The target is a KTSC domain-containing protein: MERKSVKSSKVKSIGYDEDTCILEVEFNNSSIYHYHGVPLKLYNRLMNDSSKGRFMKNKIRYKYKNSCIKK

The starting antibody Fv, with heavy (HC) and light (LC) chains each numbered sequentially: VH: QVQLQQSGAELMKPGASVKISCKATGYTYKAIEIEWVKQRPGHGLEWIGEIKLAFLNINYNEKFKGKATFTADTSSNTAYMQLSSLTSEDSAVYYCARDSETKDIPFAYWGQGTSVTVSS VL: DIKMTQSPSSMYASLGERVTITCKASQDIYSDVSWFQQKPGKSPKTLIYRSSNLNDGVPSRFSGSGSGQDYSLTISSLEYEDMGIYYCLQDEGLPYTFGSGTKLEIK

In silico complex, binder last:
């Protein structure tokens, strides 16, 4: 999955697969997570939000099933 | 169009439990996401919590932990809220609500409400 | 918890008057505020989402504005059908919290 680099204190890059609704997030500590069932419109909100770390914490992490794919 | 159909009014005795249902119909649908809201006269609206059925991810408002328990039946697109150890403070109208599936509009659809009355 | 301080708690206004209802959050909520109208015996109805977006089917006399901690709902020209109770809601952070409501009556 291709990821776009972002400017954030906690998030390094973000990718999204519309066919599977999987959000892939690389954090600045090099960990990579998948978040499942994320709507396209919510991904677009994330990419346009000025505070990606806050958005992830409040809208994604506790609301969508996740799996760590790289530590 | 999405519709949320709630179960009917309940008259309950103190100490009992009640189970309220919320069935989603209308749109083709992969997972249920349901918000539960309490409304007492003079106290406005209070968020009880939410359930996402596909992942059984449940978030309770801390005020309602131990009072409310969420469950669901994914085969029937029905969410349930059980209220335990009923007191007069639990007399209220209870709503289920959900976000729009595609537009990301919070609380876009509301059930008709379920009145729970706890007698003395 | 993020507290939503809604004002006024009630108001009387005349037909055709401009009406403004406010909500102040206890911290920044990044425009994650919705506004609802509730008529007696009915479920709440979503008017505005994410501070300023008008929901489908809502008359254009309704508008929302604000940023940071301060948000408002405006009715540009009050109509008789607008009587009811109005609530704000923040969904920036858990637990989601509502304002205490504003009862709008026409004199």
């Amino acid at each position: 999955m291709e990821r776009k680099s972002v400017k954030s204190s906690k998030v390094k890059s973000i990718g999204y697969d519309e066919d599977t609704c999987i959000l892939e997030v690389e954090f600045n500590n090099s960990s990579i997570y998948h978040y499942h069932g994320v709507p396209l419109k919510l991904y677009n909100r994330l990419m346009n939000d000025s505070s990606k770390g806050r958005f992830m914490k409040n809208k994604i992490r506790y609301k969508y099933k996740n799996s760590c794919i790289k530590k | 169009q999405v519709q949320l159909q709630q179960s009917g009014a309940e008259l309950m005795k103190p100490g009992a439990s009640v189970k309220i249902s919320c069935k989603a119909t209308g749109y083709t649908y992969k997972a249920i996401e349901i918000e539960w809201v309490k409304q007492r006269p003079g106290h406005g609206l209070e968020w009880i919590g939410e359930i996402k059925l596909a992942f059984l991810n449940i978030n309770y408002n801390e005020k309602f932990k131990g009072k409310a328990t969420f469950t669901a039946d994914t085969s029937s697109n029905t969410a349930y809220m059980q209220l335990s150890s009923l007191t007069s403070e639990d007399s209220a109208v209870y709503y289920c609500a959900r976000d729009s599936e595609t537009k990301d509009i919070p609380f876009a659809y509301w059930g008709q409400g379920t009145s729970v009355t706890v007698s003395s | 918890d993020i507290k939503m301080t809604q004002s006024p708690s009630s108001m009387y206004a005349s037909l055709g008057e401009r009406v403004t209802i406010t909500c102040k959050a206890s911290q920044d909520i990044y425009s994650d505020v919705s506004w609802f109208q509730q008529k007696p015996g009915k479920s709440p109805k979503t008017l505005i989402y994410r501070s300023s977006n008008l929901n489908d089917g809502v008359p254009s006399r309704f508008s929302g504005s604000g940023s940071g901690q301060d948000y408002s709902l405006t009715i540009s020209s009050l109509e008789y059908e607008d009587m009811g109770i109005y609530y704000c809601l923040q969904d920036e952070g858990l637990p989601y919290t509502f304002g205490s409501g504003t009862k709008l009556e026409i004199k």

All structures and binding effects here come from computation rather than measurement.

## Mutant 1: HC E33F and LC G93K

HC E33, in CDR-H1, forms a salt bridge with target K63, while LC G93, in CDR-L3, has no lasting contact. With both swapped, the mutant is superior by the score and becomes the parent sequence. HC F33 packs against target K63 and Y64, LC K93 against N58, and HC E101 now reaches P39. Added packing may outweigh the lost charge pair, though neither swap can be credited alone.

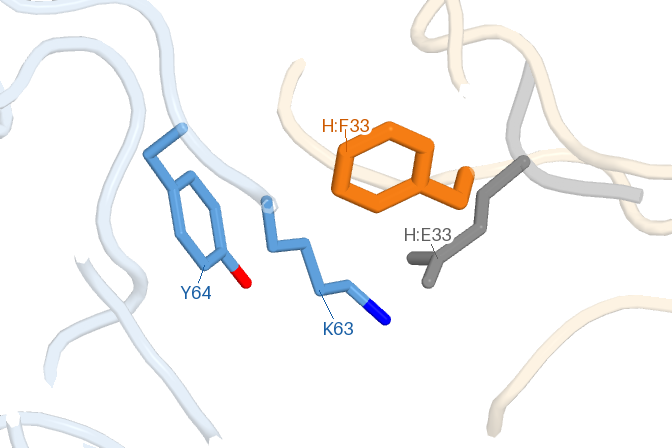
HC E33F beside target K63 and Y64, with the old side chain gray, the new one orange and target residues blue. These views use one predicted model apiece and draw its polar contacts as dashes; the discussion ignores those that don't recur across predictions.

## Mutant 2: HC F33Y

This swap adds a hydroxyl to the ring lying against target K63 and Y64. The modelled interaction gets much weaker, and no reliable pose emerges. Perhaps the hydroxyl lacks room or a hydrogen-bond partner.

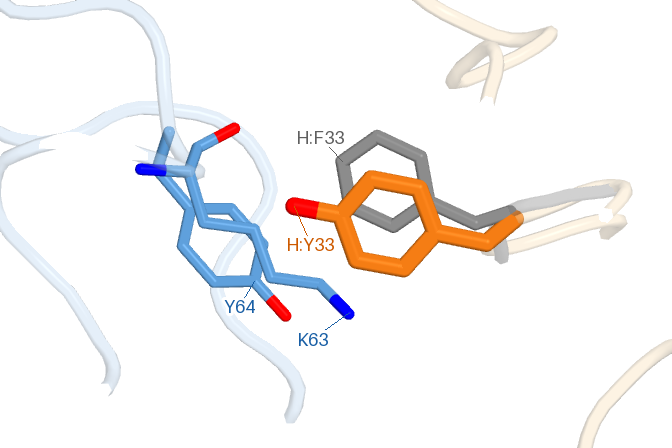
HC F33Y overlaid on the parent pose, with target K63 and Y64.

## Mutant 3: LC Y30E and L94F

LC Y30, in CDR-L1, rests on target R54, and LC L94 on target K63. Together the swaps are computed to be strongly unfavorable. The binder's placement becomes uncertain, and either swap could be responsible.

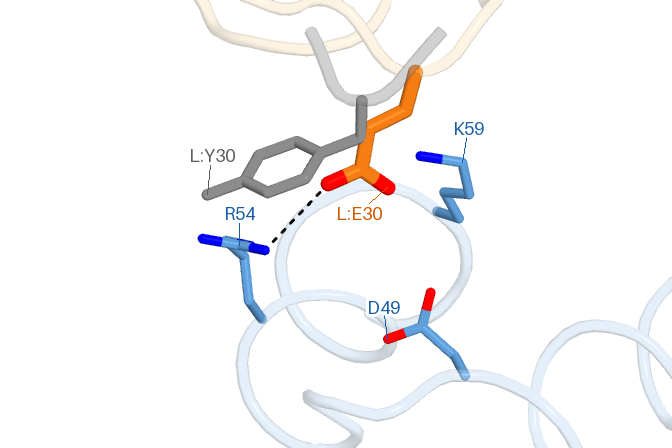
LC Y30E with target D49, R54 and K59.

## Mutant 4: LC D32T

LC D32 forms salt bridges with target R45 and K59, both in helices. The threonine mutant is far inferior by the score and has no dependable pose. A neutral side chain presumably cannot replace a carboxylate between these positive charges.

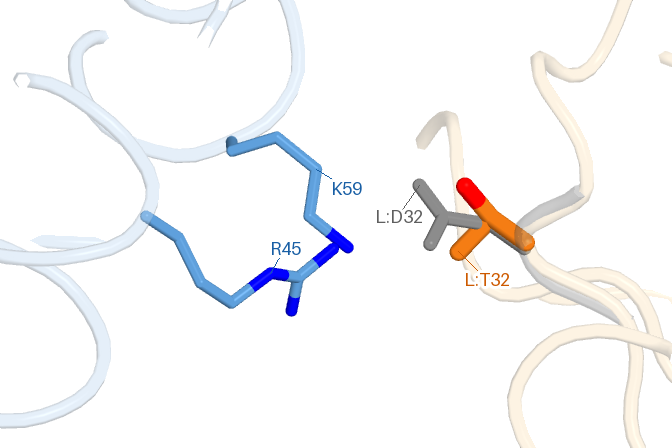
LC D32T overlaid on the parent pose, with target R45 and K59.

## Mutant 5: LC Y30L

Leucine replaces the aromatic ring that leans on target R54. The modelled interaction weakens sharply, leaving the pose unresolved. The branched side chain may fit poorly, but the contacts do not establish a cause.

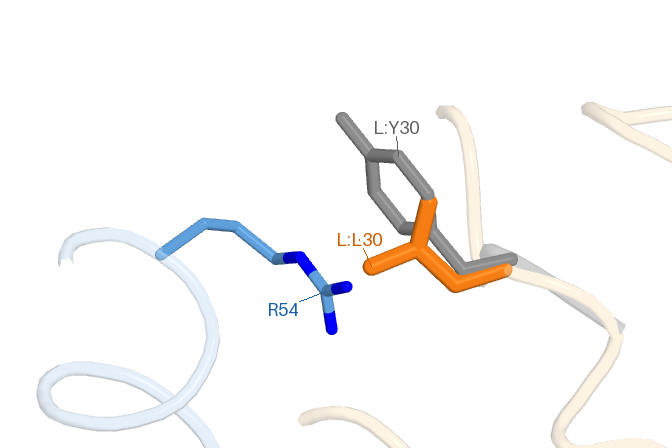
LC Y30L overlaid on the parent pose, with target R54.

## Mutant 6: HC T102L

HC T102, in CDR-H3, only grazes target K41. Leucine is computed to be about neutral and is not kept. HC L102 hydrogen-bonds to K41 through its backbone, which needs no particular side chain, while LC E92 stops packing on target R54.

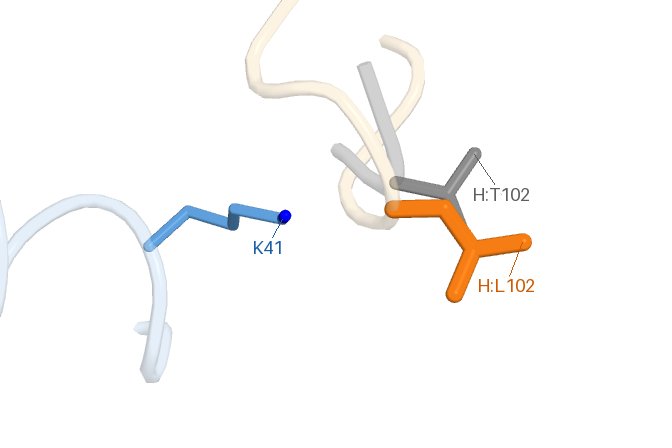
HC T102L with target K41.

## Mutant 7: HC P106E and LC E92L

HC P106, in CDR-H3, has no persistent contact. LC E92 packs and forms a salt bridge with target R54, and hydrogen-bonds to N58. The modelled interaction gets stronger, so both swaps enter the parent sequence.

HC E106 forms a salt bridge with target K63, and LC L92 packs on N58. HC D99 and S100 engage target K41, and HC K52 packs on G37, while the HC E101 contact with P39 and the LC D91 salt bridge with K59 disappear. The new charge pairs plausibly help, but the swaps' separate shares are unknown.

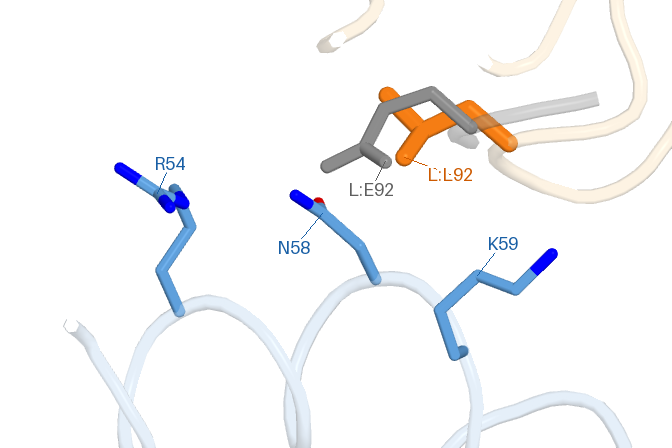
LC E92L with target R54, N58 and K59.

## Mutant 8: LC D91Q and Y96F

In CDR-L3, the LC D91 backbone hydrogen-bonds to target K59, and LC Y96 hydrogen-bonds to K63. This mutant is far inferior by the score, with no trustworthy pose. Removing a negative charge or a hydroxyl near these lysines could each be costly.

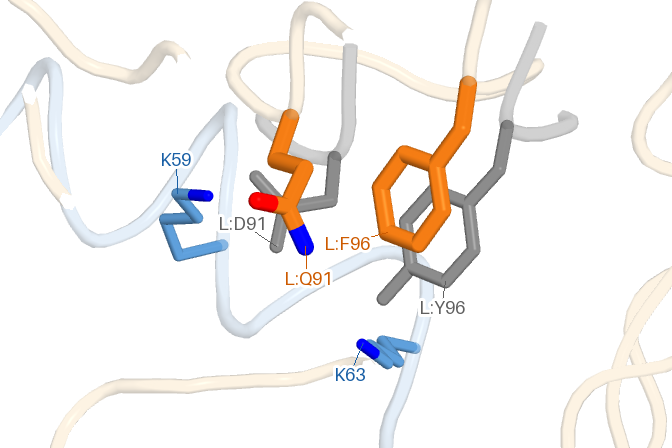
LC D91Q and Y96F with target K59 and K63.

## Mutant 9: HC K52Q

HC K52, in CDR-H2, packs on target G37 and hydrogen-bonds to its backbone. Glutamine is computed to be strongly favorable, and the parent sequence takes it up. HC Q52 keeps both interactions, and HC L56 now packs on target K65. The likely advantage is that an amide makes the same hydrogen bond without bringing positive charge to a lysine-rich surface.

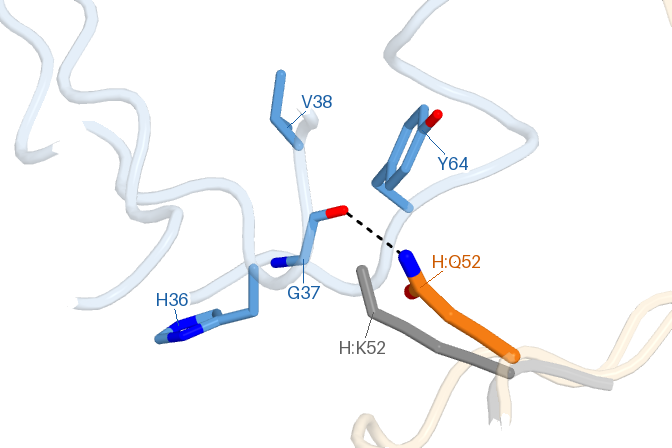
HC K52Q with target H36, G37, V38 and Y64.

## Mutant 10: HC L56N

HC L56 lies against target K65, a loop residue. With asparagine the modelled interaction is essentially unchanged, and leucine stays. HC N56 also packs on K65, suggesting that this contact need not be hydrophobic.

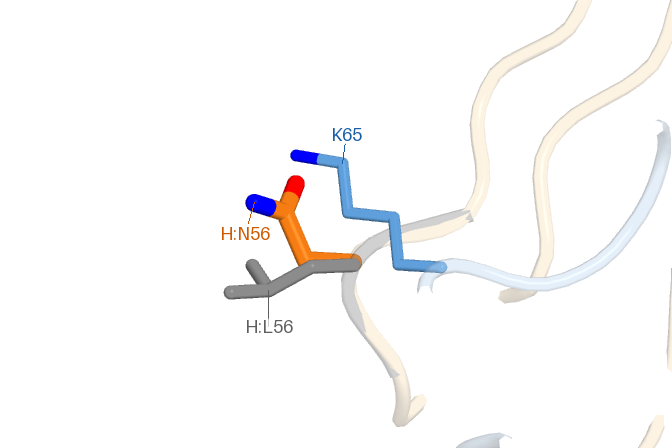
HC L56N with target K65.

## Mutant 11: HC A31K and LC Y96D

HC A31 packs on target P39, and LC Y96 hydrogen-bonds to target K63. The mutant is inferior by the score. HC K31 contacts target C21 instead, and neighboring HC K30 loses its hold on E18, D19 and C21. LC D96 makes no steady contact, perhaps being too short to reach K63 despite its complementary charge. Either disruption could explain the decline.

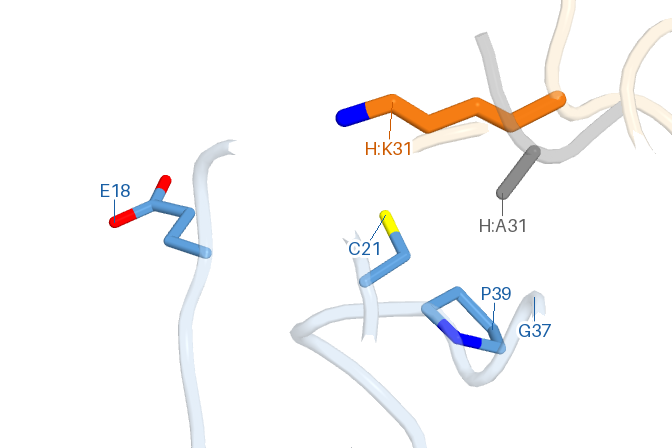
HC A31K with target E18, C21, G37 and P39.

## Mutant 12: LC Y30G

Glycine removes the side chain that packs on target R54. The score is about level, and the parent sequence retains tyrosine. LC G30 has no stable contact, so the ring appears dispensable here. Leucine's earlier penalty may therefore reflect its own shape, or the different parent it was tried in.

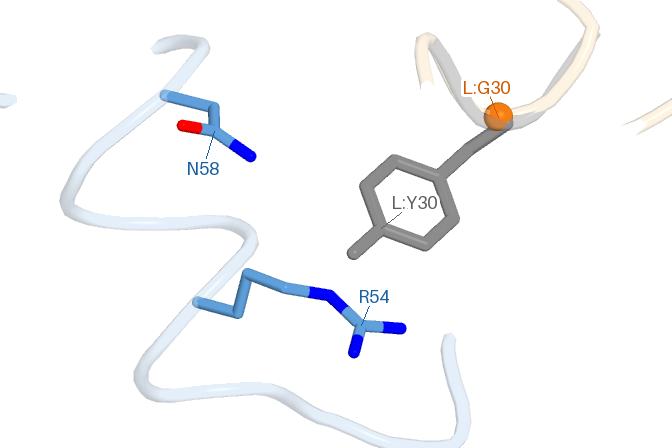
LC Y30G with target R54 and N58.

## Mutant 13: HC F55E and E106P

HC F55 covers target C21 and G37, and HC E106 pairs with target K63. The modelled interaction gets weaker. HC E55 touches only G37, and the restored proline makes no lasting contact. LC D91 regains its salt bridge with target K59, but HC K30 releases E18 and HC L56 releases K65. Lost aromatic packing and the lost K63 charge pair are both plausible causes.

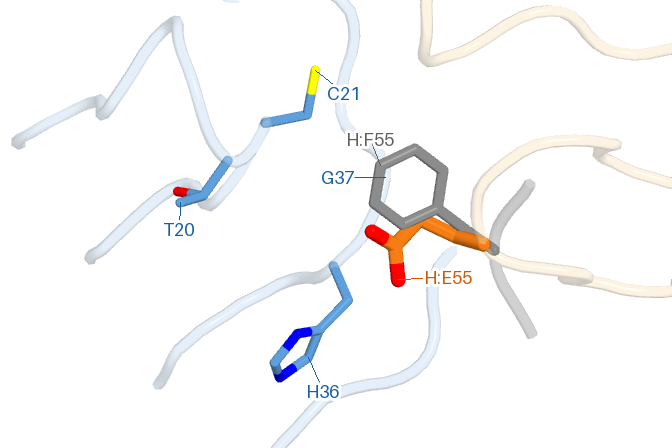
HC F55E with target T20, C21, H36 and G37.

## Mutant 14: HC F33N and LC D32K

HC F33 packs on target K63 and Y64, while LC D32 pairs with R45 and K59. The combination is computed to be highly unfavorable and yields no convincing pose. Lysine would likely repel the aspartate's former partners, and asparagine offers less packing surface, but their effects cannot be separated.

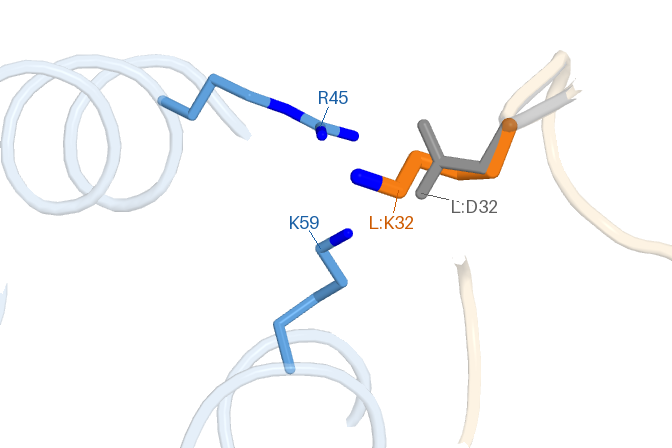
LC D32K overlaid on the parent pose, with target R45 and K59.

## Mutant 15: HC N57Y and LC Y30A

HC N57 hydrogen-bonds to the backbone of target H36 and K65 and packs on Y64; LC Y30 rests on target R54. By the score, this mutant is far inferior. HC Y57 packs on H36 and K65 without the hydrogen bonds, and LC A30 has no steady contact. LC L92 gains packing on target K59, but HC K30 loses E18 and HC L56 loses K65. Since glycine is tolerated at LC 30, the loss of the asparagine is the likelier cause, although it is not tested alone.

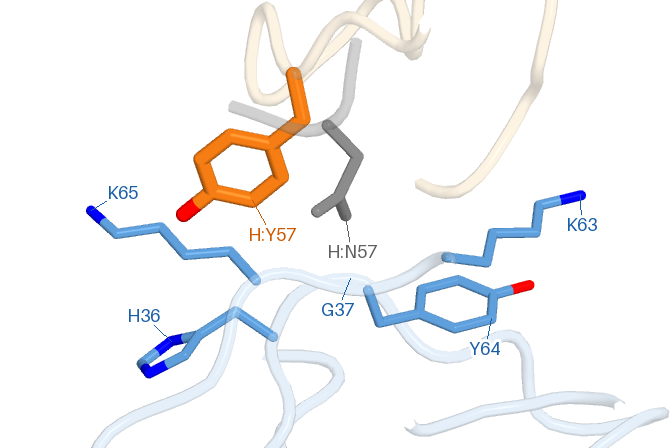
HC N57Y with target H36, G37, K63, Y64 and K65.

## Mutant 16: LC D32E

This swap lengthens the acid that bridges target R45 and K59. The modelled interaction is about the same, so aspartate remains. LC E32 preserves both salt bridges and adds packing on K59, suggesting that charge matters more than exact length.

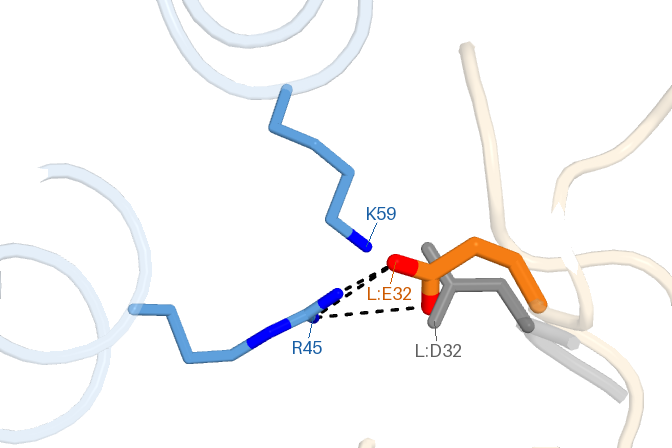
LC D32E with target R45 and K59.

## The resulting design and the target's preferences

The best design is mutant 9, carrying HC E33F, K52Q and P106E with LC E92L and G93K. It is far superior to the start by the score, and its interface is predicted with confidence.

Its sequence is: VH: QVQLQQSGAELMKPGASVKISCKATGYTYKAIFIEWVKQRPGHGLEWIGEIQLAFLNINYNEKFKGKATFTADTSSNTAYMQLSSLTSEDSAVYYCARDSETKDIEFAYWGQGTSVTVSS VL: DIKMTQSPSSMYASLGERVTITCKASQDIYSDVSWFQQKPGKSPKTLIYRSSNLNDGVPSRFSGSGSGQDYSLTISSLEYEDMGIYYCLQDLKLPYTFGSGTKLEIK

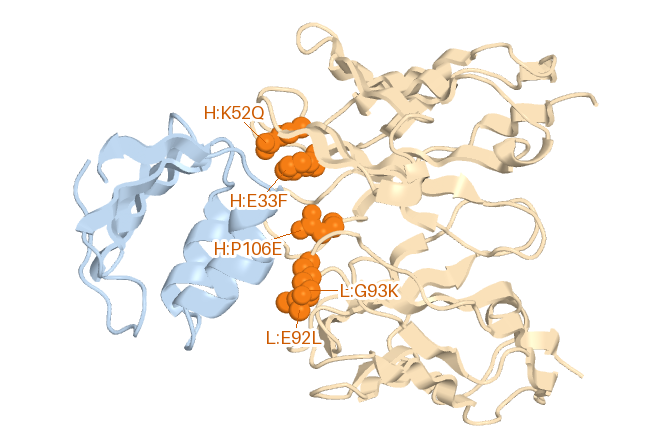
The whole final complex, with the target pale blue, the binder pale orange and side chains that differ from the start as orange spheres.

The predictions favor acids facing this target's basic residues. The clearest case is aspartate or glutamate at LC 32, between target R45 and K59. HC D99 and D104 pair with target K41 and R45, though neither is varied. Target K63 is the hub, met by HC E50 and E106, a hydrogen bond from LC Y96, and packing from HC F33 and LC L94.

Along the target's loops, the models favor phenylalanine at HC 33 against Y64 and neutral glutamine at HC 52 against G37. Evidence from paired swaps also supports keeping HC F55 over target C21 and the small amide of HC N57 at the target backbone. HC 56 and HC 102 accept the alternatives tried, and LC 30 accepts glycine.

The changes predicted to be worth avoiding are tyrosine at HC 33, lysine at HC 52, leucine at LC 30 and loss of the acid at LC 32. Replacing LC Y96 also looks risky, although it is only tried alongside other swaps.